The binder, a nanobody, covered a surface near the N-terminus of an anti-sigma factor antagonist from an Ignavibacteriales bacterium. This surface comprised a short helix, the loop after it, a β-strand and one side of a second helix, with acidic residues scattered among hydrophobic ones.

Target sequence: MHSDLLFDLEEFMTDVVDGIPTLTINIKYPSFKDINEFKNSLNNILCDYNKIIIDFSNCDFIDSVILGAVVIAHKQLQKQGGGILTITSPGKMRFLFGQTGIDRVIMNYDTKAEALESIRV

Starting nanobody: QVQLQESGGGLVQAGGSLRLSCAASGRTSNIIVMGWFRQAPGTEREFVAAIIVEDDSTYYADSVKGRFTISIDKAKNTVYLQMNSLKPEDTAVYYCAARTELPGGVYINYWGQGTQVTVSS

Co-folded model of the target and the binder:
């Protein structure tokens, strides 16, 4: 076993920094076949947290079923005073978020550092 | 949830030694791996060392083998990094990490806030 793999990424990876969880999606094209595992990961986080970062920076495209689940969870968290923040890479994903209008509902950032900074201030 | 508190950082001359500590609190019974990462300005965070809680197996980055030793006090849920023969290139913020396993095969990584180590020439 390579030592650097002991903390290495799963397809759905959760990291907690300063009490803020980030769910990282390590799937290039998450789709309806991934929805159950995505919801499972998200629901485990939501048991203990009302603010979450979802990092889509490794994704080139996201199925509307996945995006729909994110919007539903965000609205639910807003009832608790929380919400979802998202990270996308420049290019295709940033354009997709603009075209769908999701960035008008859910705050979107270029980097994890920017998203974390927005919560701390 | 797990909280990590690092200590023991500071300024040391090249050739010197320093011992870092990381105390884990909270739901520590789910921790399966503890380890150390470091990040110097302008670089990516890199793996330093890890220890598997169950069997005390240790793993090291090539750059620190023979100089650094990781150990654990399971009664205190505290991991240590003994750093000997320090070099200026070891200068970095050192982060403690803990990987937990929850029922259903869910893994969560927790990260400390970091402790600065500065090695002067």

All structures and outcomes described here came from computational prediction and scoring of the interface, not from measurement. Residues are numbered sequentially along each chain, without an antibody numbering scheme. Each edit was made on the best design so far, called the parent.

## Trial 1: Y110->L

Binder Y110, in CDR3, rested against V16 of the target strand. With leucine in its place, the design underperformed the parent in silico and was set aside. Leucine still reached V16, and CDR3 gained contacts with target N40 and N44, but binder N109 lost its hydrogen bond to target D15. The aromatic ring may have helped seat this segment along the strand.

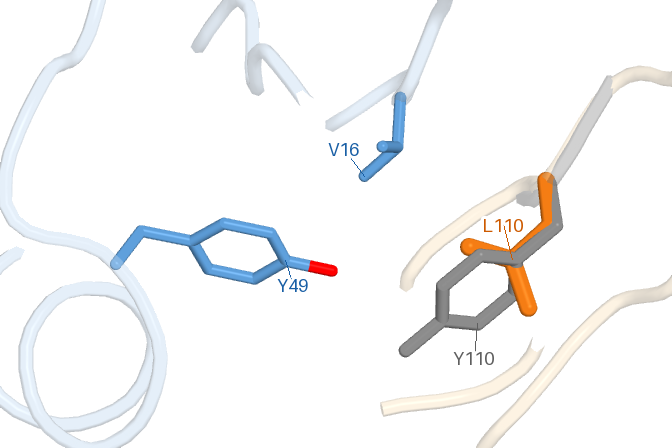
Y110->L beside target V16 and Y49, with the old side chain in gray, the new one in orange and target residues in blue. The close-ups each come from a single predicted structure, whose polar contacts are dashed; the text follows the consensus of the predictions, so the two can differ.

## Trial 2: N109->T

Binder N109, also in CDR3, paired its backbone with target T14 and V16 and hydrogen-bonded to D15. Threonine here was far inferior by the score, so asparagine stayed. The variant could not be placed reliably on the target. One possibility is that a β-branched side chain fitted poorly where the two backbones met.

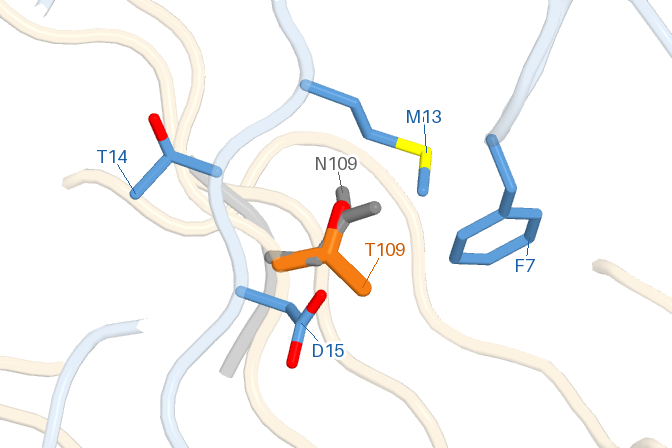
N109->T with target F7, M13, T14 and D15.

## Trial 3: M34->Y

Binder M34, in CDR1, only grazed target F7. Changing it to tyrosine left the score essentially unchanged, and the parent was retained. Tyrosine made equally little contact with F7, suggesting that this position contributed little to the interface.

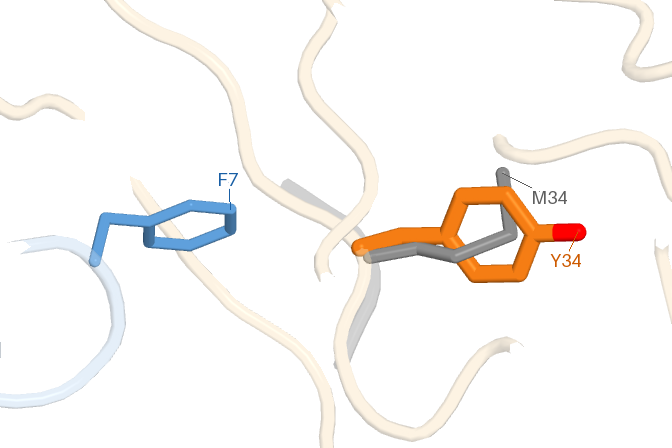
M34->Y with target F7.

## Trial 4: V106->Y

In CDR3, binder V106 lay against N44 on the target's second helix. The tyrosine variant outperformed the parent in silico and replaced it. Y106 kept the N44 contact and also reached target N40, forming a hydrogen bond, while binder L102 came against N44. A larger ring with a polar tip probably covered this polar helix face better than valine could.

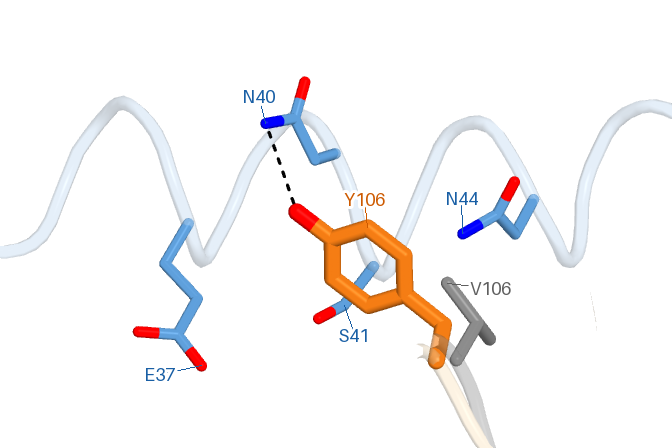
V106->Y with target E37, N40, S41 and N44.

## Trial 5: V33->Q

Binder V33, in CDR1, touched the hydrophobic target loop residues L6 and F7. By the model, a glutamine variant was about as likely to bind as the parent, and it was not adopted. Q33 kept both contacts and reached target L5, hydrogen-bonding to its backbone. Losses elsewhere may have cancelled this gain: binder R99 gave up a hydrogen bond to the target L6 backbone, and binder Q1 lost its packing against target D48.

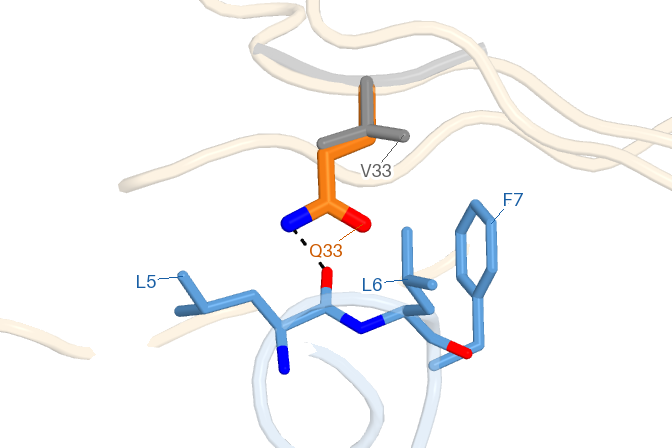
V33->Q with target L5, L6 and F7.

## Trial 6: Y107->H

Binder Y107, in CDR3, made only glancing contact with target E10 and T14. Histidine proved superior by the score and was carried forward. It formed a hydrogen bond to E10, plausibly because the smaller ring put a donor nitrogen where the carboxylate could reach it.

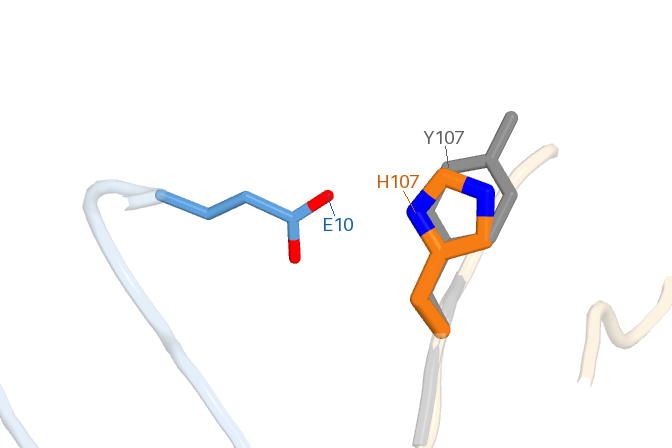
Y107->H with target E10.

## Trial 7: R99->G

Binder R99, in CDR3, lay along target L6 and F7, hydrogen-bonded to the L6 backbone and formed a salt bridge with E10. Cutting it back to glycine made the design far less likely to bind, by the model, and the edit was dropped. No dependable binding arrangement emerged. Removing the side chain presumably cost both packing and charge pairing, and may also have loosened the loop.

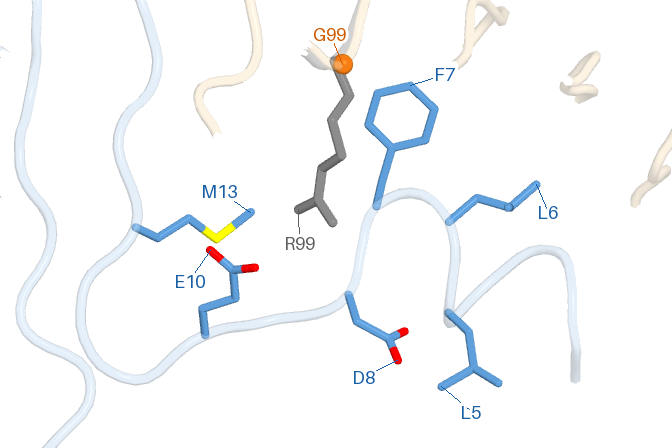
R99->G, with the variant laid onto the parent's pose, near target L6, F7 and E10.

## Trial 8: Y106->T

In the current parent, binder Y106 leaned on target N44. A threonine replacement underperformed in silico, so tyrosine remained. T106 preserved the contact and even added a hydrogen bond to N44. Since both valine and threonine fared worse than tyrosine, reach and surface area seemed to matter more here than hydrogen bonding alone.

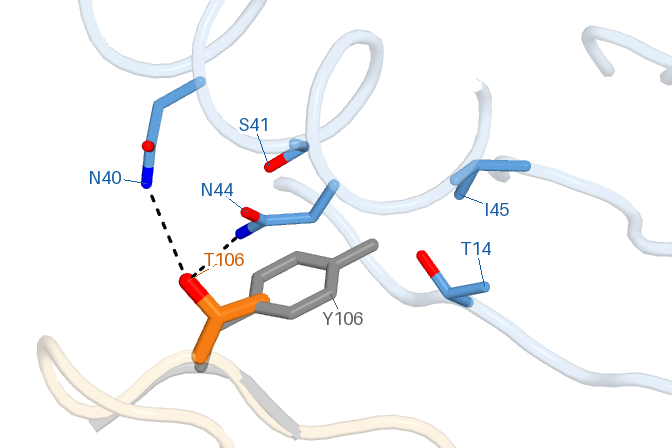
Y106->T with target T14, N40, S41, N44 and I45.

## Trial 9: R99->L

Leucine was next substituted for binder R99, which linked target L6, F7 and E10. The result was far inferior by the score and was discarded. As with glycine, the prediction gave no trustworthy complex. Hydrophobic bulk apparently could not replace arginine's length, positive charge and hydrogen-bond donors.

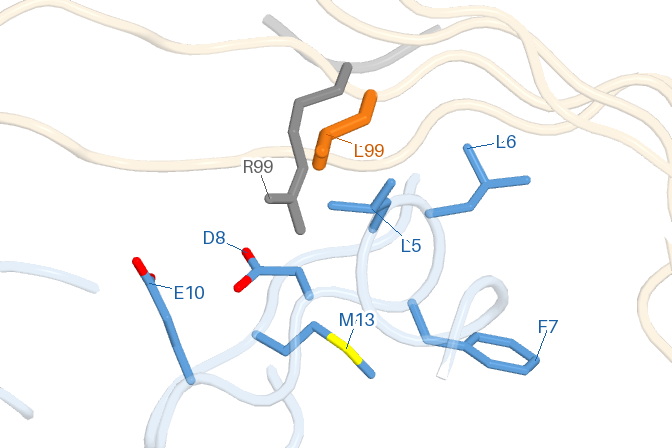
R99->L near target L6, F7, D8 and E10.

## Trial 10: V33->T

Binder V33, still against target L6 and F7, was changed to the similarly shaped threonine. This design was more likely to bind, by the model, and became the parent. T33 kept the F7 contact and exchanged that with L6 for a hydrogen bond to the target L5 backbone. Binder I32 and I52 closed against L5, and binder R99 gained a hydrogen bond to the target D4 backbone.

Binder H107 lost its bond to target E10, while binder Q1 and F47 lost packing against target D48 and S3, respectively. Glutamine had also bonded to L5 without benefit, so the advantage probably lay in making that bond from a compact side chain that let its neighbours approach.

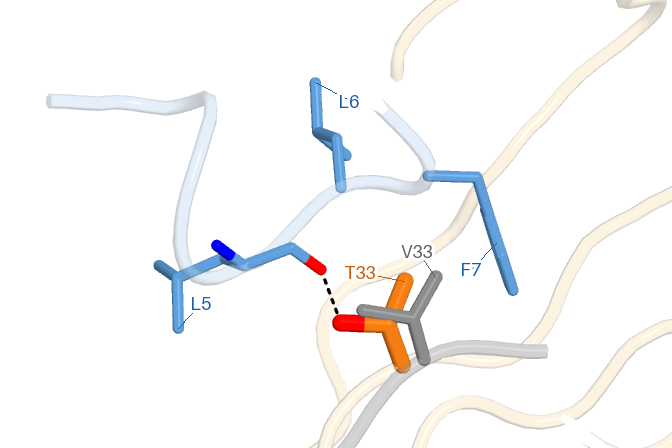
V33->T with target L5, L6 and F7.

## Trial 11: R27->E

Binder R27, in CDR1, formed a salt bridge with target D48. Reversing its charge with glutamate gave a design inferior by the score, and arginine was kept. E27 sat close to D48, so repulsion likely replaced attraction. A new contact between binder N109 and target D15 did not make up the difference.

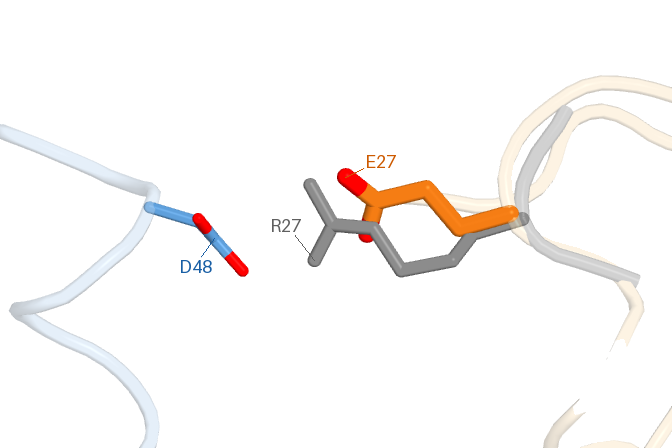
R27->E with target D48.

## Trial 12: A50->Y

Binder A50, in CDR2, scarcely reached target L6. The tyrosine variant underperformed in silico and was not retained. Y50 merely brushed target S3, while binder I32 lost contact with target L5, and T33 with both L5 and F7. The bulky ring may have disturbed this patch, outweighing gains between binder H107 and target E10 and between binder N109 and target D15.

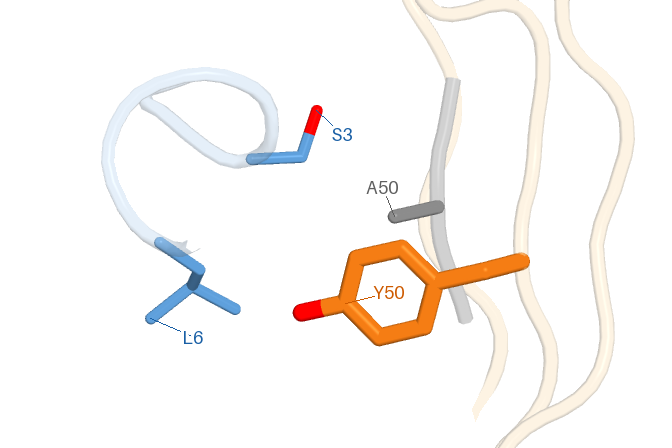
A50->Y with target S3 and L6.

## Trial 13: N109->T

This edit recurred in a parent where binder N109 touched target F7 and still paired with the backbone of T14 and V16. The variant underperformed by a wide margin in silico, leaving the parent unchanged. This time a complex was predicted in which T109 kept those interactions and also touched target D15. Binder A50 gained contact with F7, and binder Q1 lost its hydrogen bond to the target D48 backbone. These modest changes did not explain so large a drop.

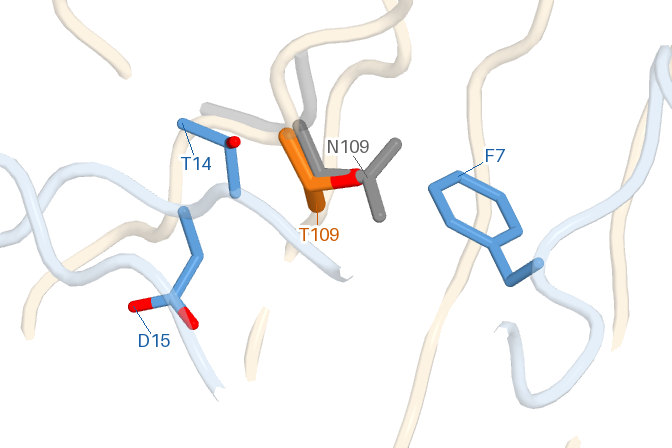
N109->T with target F7, T14 and D15.

## Trial 14: A97->Y

Binder A97, at the base of CDR3, sat directly against target F7. With tyrosine there, binding was far less likely by the model, and alanine stayed. The variant had no reliable position on the target. The small methyl group had probably left room for F7 that a tyrosine ring would fill.

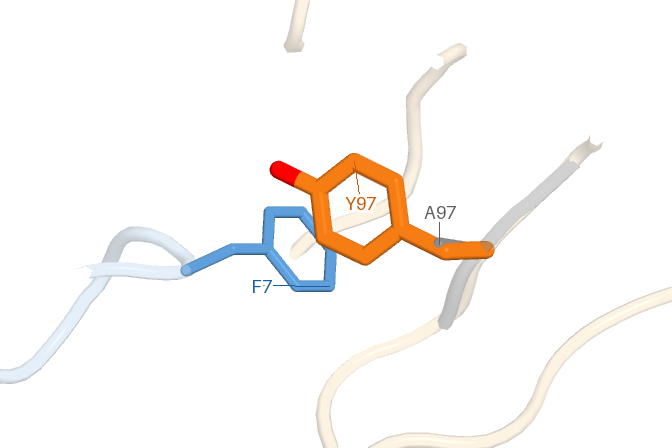
A97->Y, with the variant laid onto the parent's pose, beside target F7.

## Trial 15: H107->R

Binder H107 now hydrogen-bonded to the backbone of target D4. Arginine was inferior by the score and was not adopted. R107 kept that bond, and binder D55 and N109 gained contacts with target H2 and D15, respectively. However, binder R99 lost its own bond to D4 and its packing against target L6. A second long, positive side chain may have competed with R99 for this region.

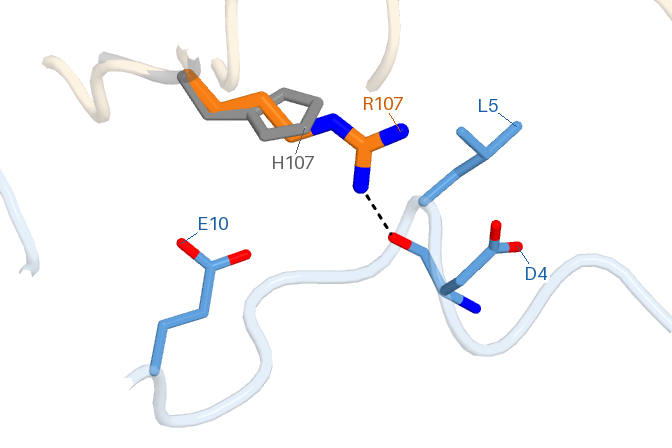
H107->R with target D4, L5 and E10.

## The resulting design

The best design carried V33->T + V106->Y + Y107->H and far outperformed the starting nanobody in silico, with a confidently predicted interface.

Final nanobody: QVQLQESGGGLVQAGGSLRLSCAASGRTSNIITMGWFRQAPGTEREFVAAIIVEDDSTYYADSVKGRFTISIDKAKNTVYLQMNSLKPEDTAVYYCAARTELPGGYHINYWGQGTQVTVSS

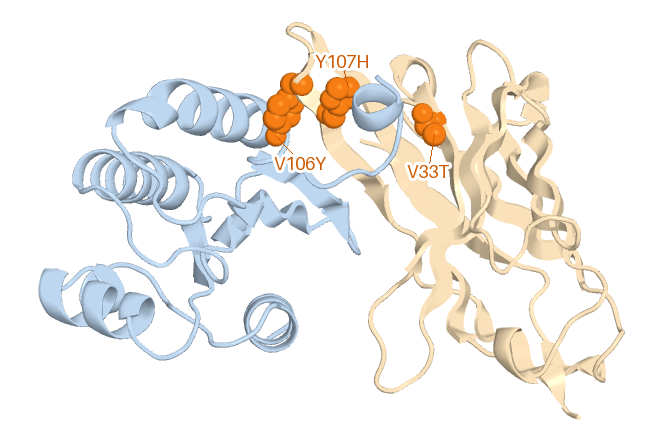
The whole final complex, with the target in pale blue, the binder in pale orange and the side chains that differ from the start as orange spheres.

The predictions favored a binder that enclosed target F7 and paired with the adjacent strand. Binder T33, F37, A97, R99 and N109 surrounded F7, while residues 108 to 111 ran along target T14 to V17, with backbone hydrogen bonds from N109 and W111. The strongest preferences lay in this core: a small side chain at binder position 97, arginine at 99 to combine packing with a salt bridge to target E10, and asparagine over threonine at 109.

Around the core, the predictions favored a compact hydrogen-bonding residue at binder position 33, tyrosine at 106 against the second helix, histidine at 107, tyrosine over leucine at 110, and a positive charge at 27 facing target D48. They disfavored bulky rings at 50 and 97, an acid at 27, small side chains at 106, and arginine at 107. An added hydrogen bond was not enough by itself to improve predicted binding, which also seemed to require a side chain sized to its site.